# Minibinder against Agaricomycetes peptidyl-tRNA hydrolase

The binder covers a surface of Agaricomycetes peptidyl-tRNA hydrolase formed by a strand, neighbouring loops and the C-terminal tail, where hydrophobic side chains lie among basic ones. The 68-residue starting design meets it mainly with its third helix and second strand. All structures and effects on binding described here come from computation, not experiment.

Target sequence: MLETAAQETSPQKQPLVMQLIVRRDLLDTEAWGVGPLMAQTAHAAVAVIHETKQRPETVDYLDDLKNMHKVVMQTPSLVTLEKLAASLSNAEPPIPYHLWVEQPENVPTCLALAPNRRDKLIRKALDKSSCRLWKS

Starting binder: GEVNVADLKKLVKAVMESGEEEAEELIAEFAAENNLSEDKVKILVDIYADEIEAGDADDDGSLSVYVN

Each trial mutates the binder and is compared with the baseline, the best design up to that point.

Trial 1. With A23I and N68D, predicted affinity rises. At the end of the binder's second strand, Asp68 keeps the backbone pairing with target Lys70 and adds a backbone hydrogen bond to His69. Binder Leu63 and Val65 also gain packing on the target's tail. Position 23, in helix 2, has no steady target contact before or after, but its share of the gain cannot be separated. Both mutations enter the baseline.

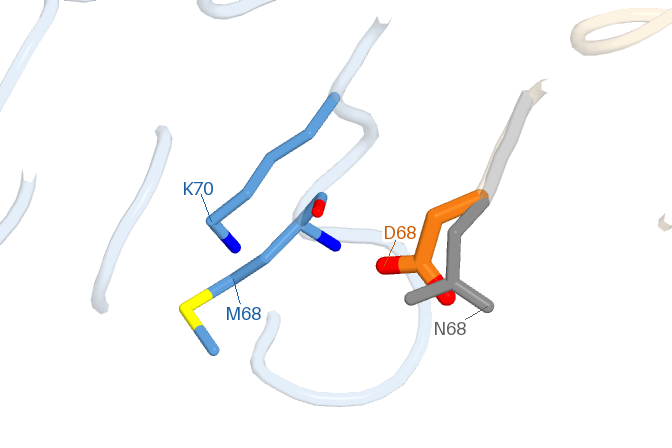
N68D beside target Met68 and Lys70, with the old side chain gray, the new one orange and target residues blue, as in all close-ups. Only one of the repeated predictions is pictured each time, with dashes for its possible hydrogen bonds; the text goes by what most predictions agree on, which may be fewer bonds.

Trial 2. E51R with D56E is predicted to weaken binding sharply. Glu51, in helix 3, hydrogen-bonds to the backbone of target Leu133 and forms a salt bridge with Lys135. Arginine loses both and brings positive charge close to target Arg132. New salt bridges, from Arg51 to target Asp127 and from loop residue Glu56 to Arg132, apparently cannot compensate.

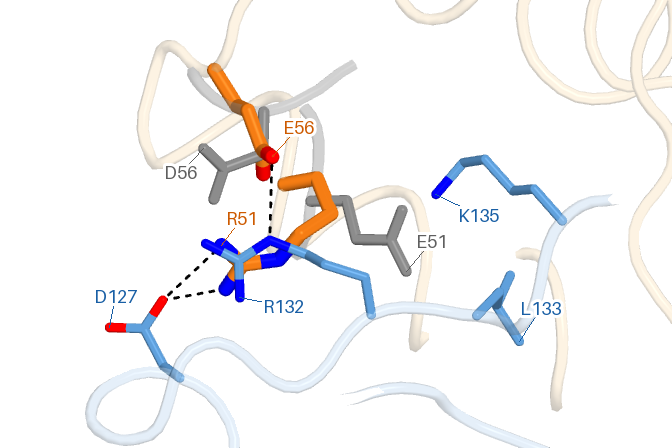
E51R and D56E with target Asp127, Arg132, Leu133 and Lys135.

Trial 3. M16V and I43V make the design less likely to bind, by the model. Ile43, in helix 3, packs against target Pro15, Val17 and His69, and the shorter valine no longer reaches His69. That may explain the decline, although position 16, off the interface in helix 1, could affect the fold.

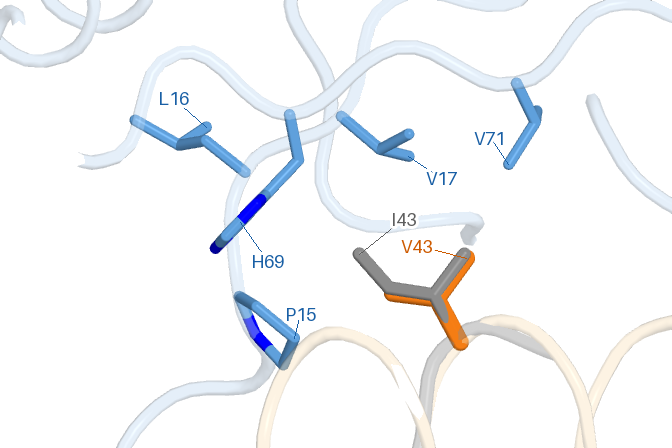
I43V with target Pro15, Val17, His69 and Val71.

Trial 4. After I47S and E53D, both in helix 3, predicted affinity is about the same. Serine keeps Ile47's contact with target Leu133 but gives up Val71 and Arg118, while Asp53 only grazes target Met1. The contacts do not explain why losing this packing costs so little. The baseline stands.

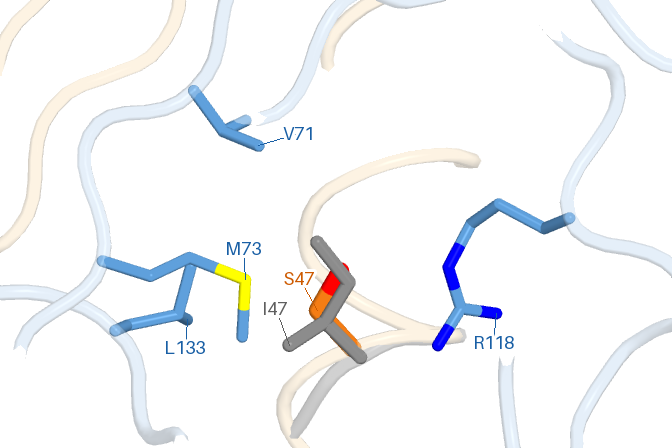
I47S with target Val71, Arg118 and Leu133.

Trial 5. The pair L8F and K40L lowers predicted affinity. Position 8, in helix 1, still just brushes target Leu133, and Leu40, in helix 3, rests on His69 as lysine did. Elsewhere, binder Asp39 loses target His69, and the backbone bond of binder Ser64 moves from target Ser136 to Trp134. The strand may be seated less well.

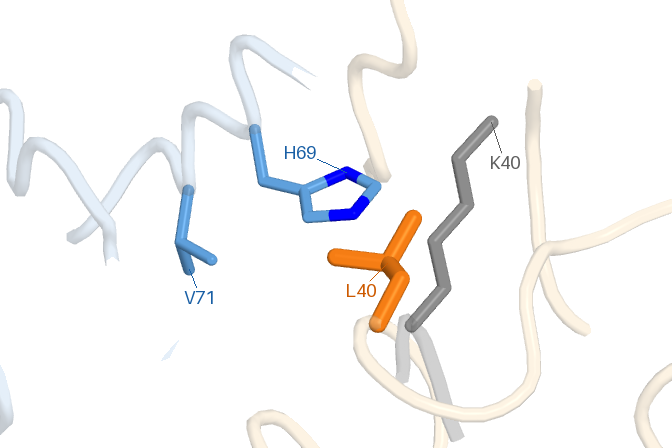
K40L with target His69 and Val71.

Trial 6. V15E and D59R leave the modelled likelihood of binding essentially unchanged. Position 15, in helix 1, makes no steady target contact either way. Loop residue Asp59 had a salt bridge with target Lys135, which arginine cannot make. A new backbone pairing between binder Tyr66 and target Val72 may offset the loss. Neither mutation is kept.

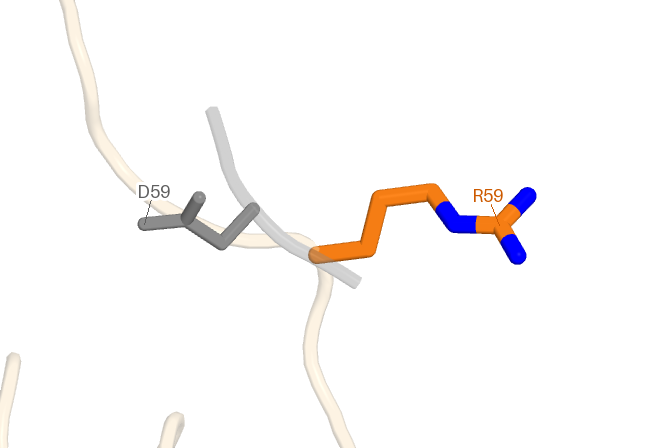
D59R, with the old binder laid onto the new pose and no target residue close enough to be drawn.

Trial 7. With D39R and V67A, predicted affinity falls steeply. In helix 3, Asp39 touches target Pro15 and His69, whereas arginine keeps only His69. In the second strand, alanine barely reaches target Val71, on which Val67 packed. Either loss could matter, and alanine also favors strands less than valine does.

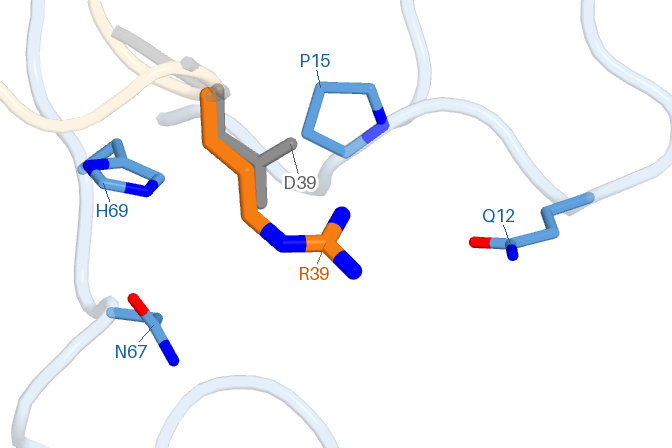
D39R with target Gln12, Pro15, Asn67 and His69.

Trial 8. K40R plus Y48F, both in helix 3, is predicted to weaken binding. Arg40 still lies against target His69 and Phe48 against Leu133. The mutations preserve a positive charge and an aromatic ring, and the contacts offer no explanation.

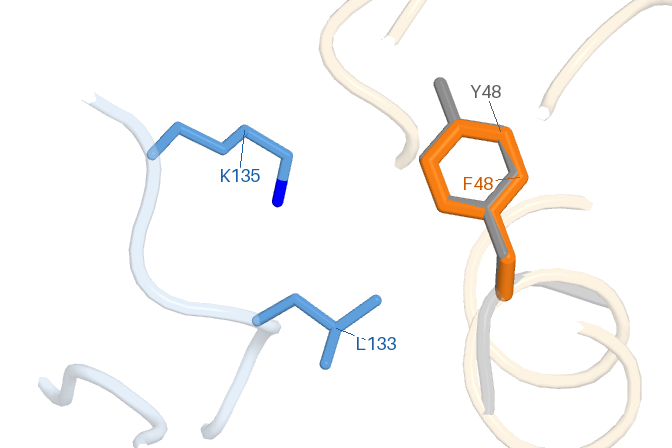
Y48F with target Leu133 and Lys135.

Trial 9. I43M and D59E yield a design that is less likely to bind, by the model. Methionine retains target Pro15, Val17 and His69, but Glu59 loses the salt bridge to Lys135, and binder Asp39 leaves His69. Trial 6 tolerated losing that bridge, so flexible methionine may fit less well than branched isoleucine.

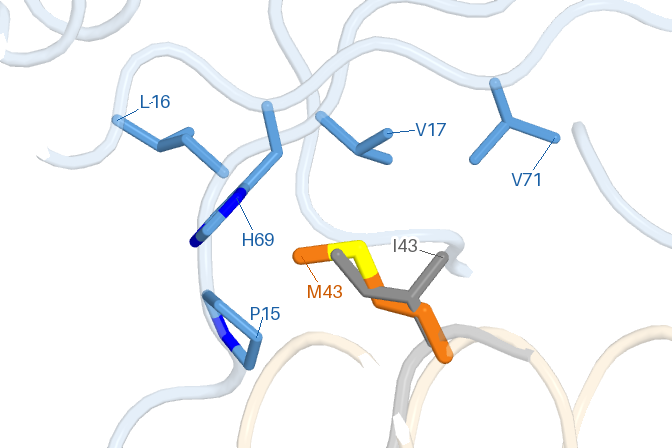
I43M with target Pro15, Val17, His69 and Val71.

Trial 10. E51Y with D68Q brings a large fall in predicted affinity. Tyr51 packs on target Arg132 and Leu133 and keeps the hydrogen bond to the Leu133 backbone, but has no charge to pair with Lys135. Gln68 retains its pairing with target Lys70 and loses the bond to His69. Removing two acids probably suits this basic surface poorly.

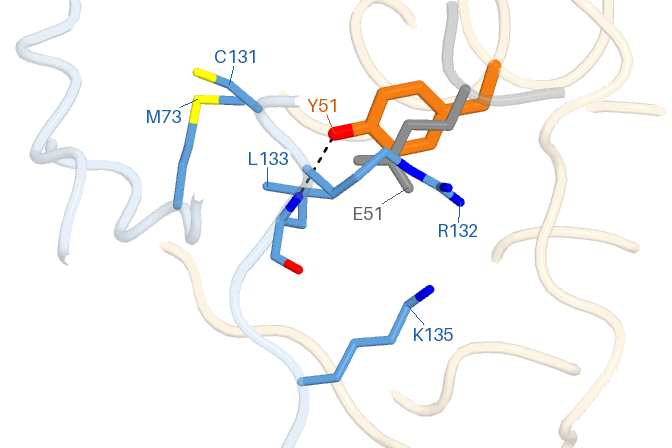
E51Y with target Arg132, Leu133 and Lys135.

Trial 11. I47L and E51L make the design far less likely to bind, by the model. No reliable placement on the target emerges, so new contacts cannot be described. Leucine at 51 can offer neither the side-chain hydrogen bond nor the salt bridge. Since position 47 tolerated serine, losing Glu51 is the likelier cause, though a poor fit of Leu47 is possible.

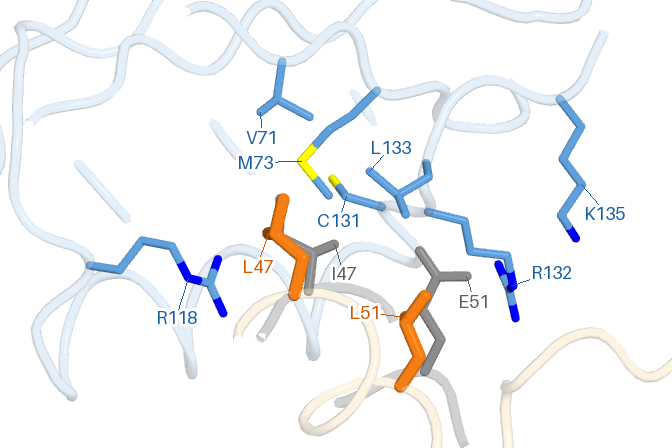
I47L and E51L with target Val71, Arg118, Leu133 and Lys135.

Trial 12. With D46E and V65D, predicted affinity drops heavily. In helix 3, Glu46 forms a salt bridge with target Arg118, which aspartate only grazed. In the strand, however, Asp65 loses valine's packing on target Leu133 and Lys135. The binder shifts, and its Leu63 and Ser64 let go of target Ser136. A charge at this hydrophobic contact plausibly outweighs the new bridge.

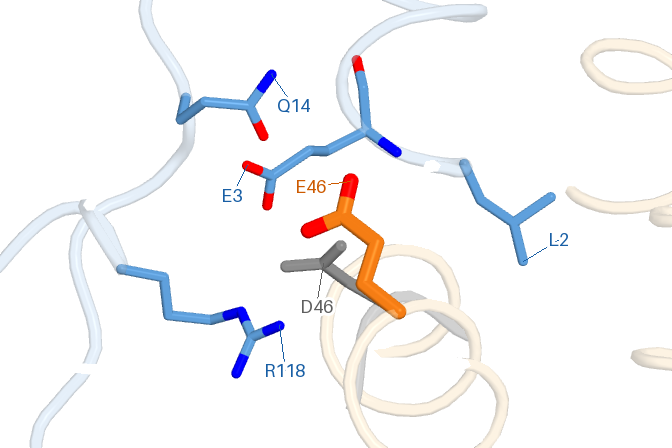
D46E with target Leu2, Glu3, Gln14 and Arg118.

Trial 13. E20N and S64N are predicted to strengthen binding. Position 20, in helix 2, stays off the interface, and Asn64 keeps serine's backbone pairing with target Ser136. Nearby, binder Tyr66 gains a backbone pairing with target Val72, packing on Trp134 and a hydrogen bond to the Ser136 backbone, while binder Asp68 loses its bond to His69. The benefit seems indirect and cannot be assigned to either mutation. Both join the baseline.

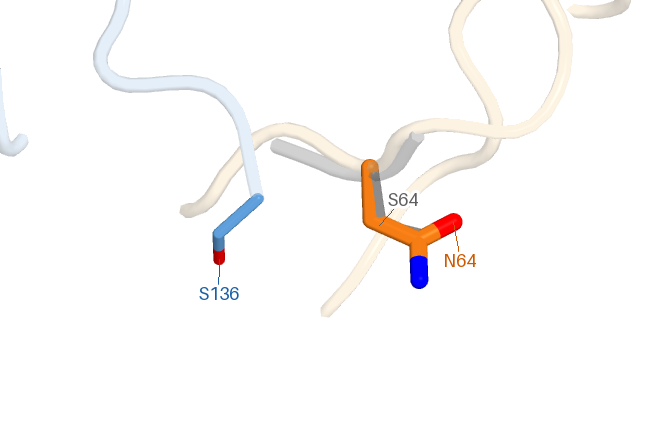
S64N with target Ser136.

Trial 14. Predicted affinity falls with S37M and V67P. Loop residue Met37 packs on target His69, which serine scarcely reached, and position 67 touches target Lys70 and Val71 only lightly either way. But the flanking backbone pairings, binder Tyr66 to Val72 and binder Asp68 to Lys70, both disappear. Proline, with its constrained backbone, probably distorts the strand.

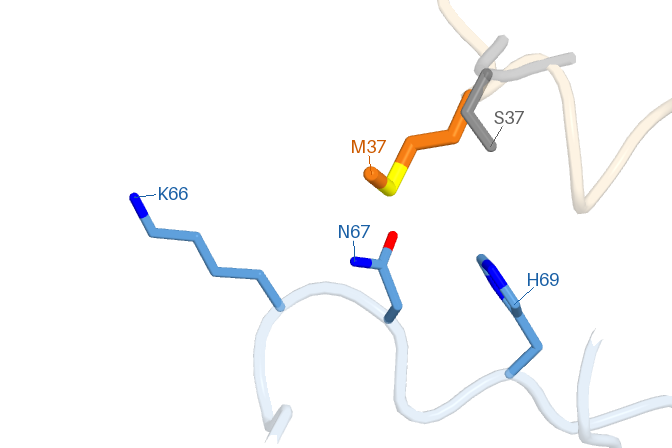
S37M with target Lys66, Asn67 and His69.

Trial 15. D46M and D58Q are predicted to weaken binding greatly. Met46 keeps the backbone hydrogen bond to target Arg118, and loop position 58 has no steady target contact before or after. The contacts do not account for the drop, though the binder again loses two negative charges.

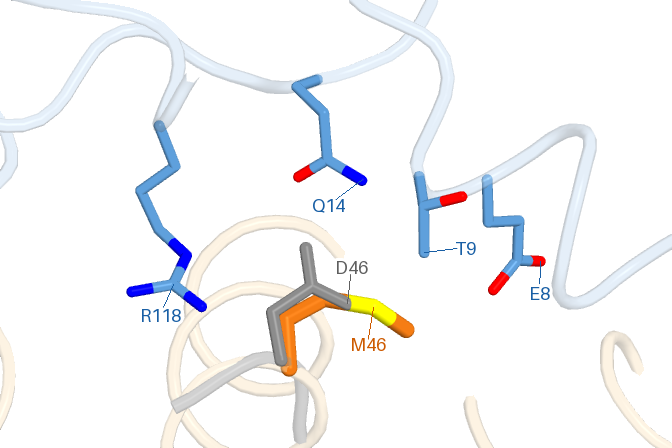
D46M with target Glu8, Thr9, Gln14 and Arg118.

Trial 16. The strand mutations N64H and V65A leave the design less likely to bind, by the model. His64 preserves the backbone pairing with target Ser136. Ala65 still touches target Leu133 but falls short of Lys135. Together with trial 12, this suggests that position 65 benefits from valine's hydrophobic bulk.

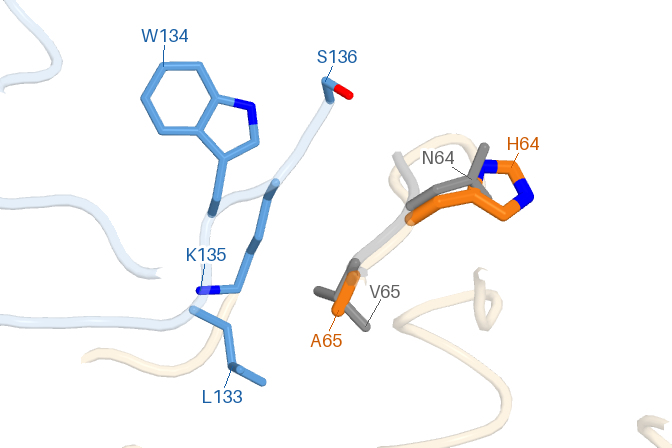
N64H and V65A with target Leu133, Trp134, Lys135 and Ser136.

Trial 17. Combining Y48F with Y66W lowers predicted affinity. Phe48 again packs on target Leu133. Trp66, larger and without a hydroxyl, loses tyrosine's bonds to target Val72 and Ser136 and its packing on Trp134, and only skims the target's strand. That is a plausible cause, but Y48F also featured in the decline of trial 8.

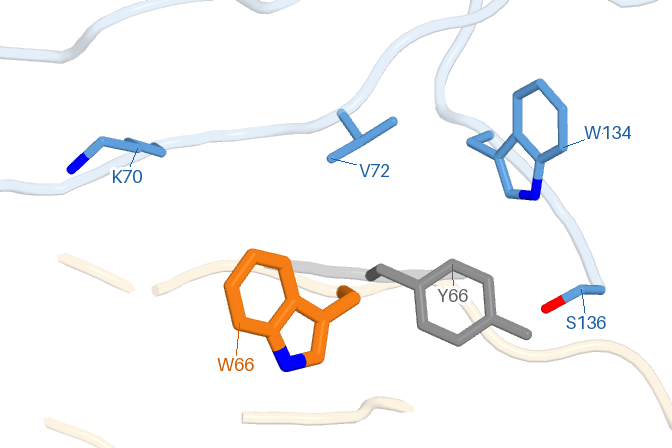
Y66W with target Lys70, Val72, Trp134 and Ser136.

Trial 18. With K42N and L44F, both in helix 3, the design is much less likely to bind, by the model. Asn42 loses a faint contact with target Gln12, and Phe44 hardly touches Leu133, where leucine packed. Binder Tyr66 also loses its pairing with Val72, its packing on Trp134 and its bond to the Ser136 backbone. The bulky ring may disturb how helix and strand sit together.

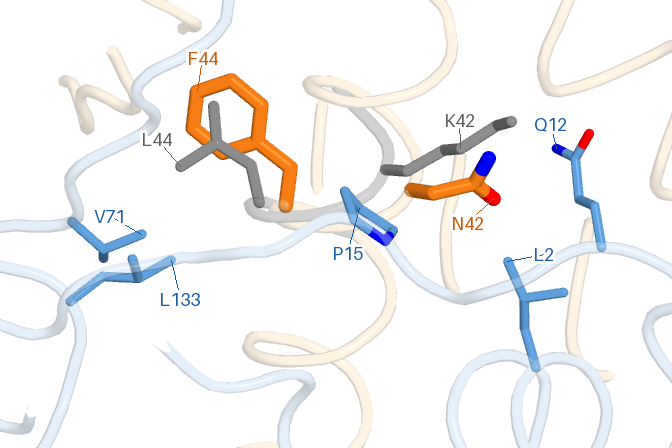
L44F and K42N with target Leu2, Gln12, Pro15, Val71 and Leu133.

The best design is that of trial 13, carrying E20N, A23I, S64N and N68D. Its interface is confidently modelled, and it is predicted to be far more likely to bind than the starting design.

Final binder: GEVNVADLKKLVKAVMESGNEEIEELIAEFAAENNLSEDKVKILVDIYADEIEAGDADDDGSLNVYVD

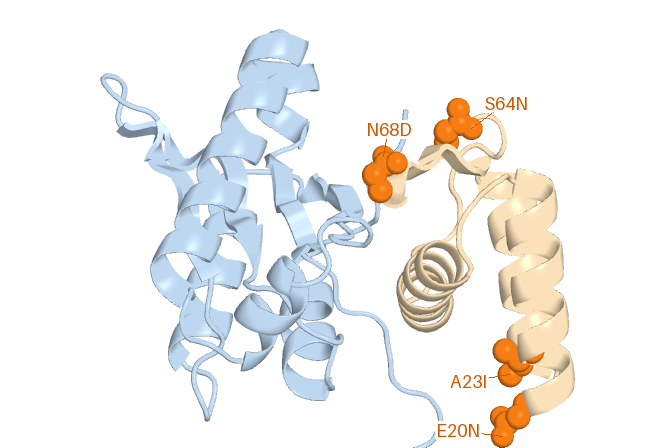
The final complex, with the target pale blue, the binder pale orange and side chains that differ from the start as orange spheres.

The predictions favor an acidic binder with closely fitted hydrophobic contacts, although paired mutations make each preference an inference. In helix 3, they favor Ile43 against target Pro15, Val17 and His69, Leu44 and Tyr48 against Leu133, and Glu51 linking the Leu133 backbone to Lys135. Every design lacking Glu51 fares far worse. Binder Asp50 pairs with target Arg118 and Arg123 but is never varied, while Ile47 and Asp59 appear more replaceable.

In the second strand, the predictions favor backbone pairing from binder positions 64, 66 and 68 to target Ser136, Val72 and Lys70, with valine at 65 and 67 and tyrosine at 66. They disfavor charge at 65, proline at 67, larger side chains at 44 or 66, and stripping acids from the binder, above all at 51.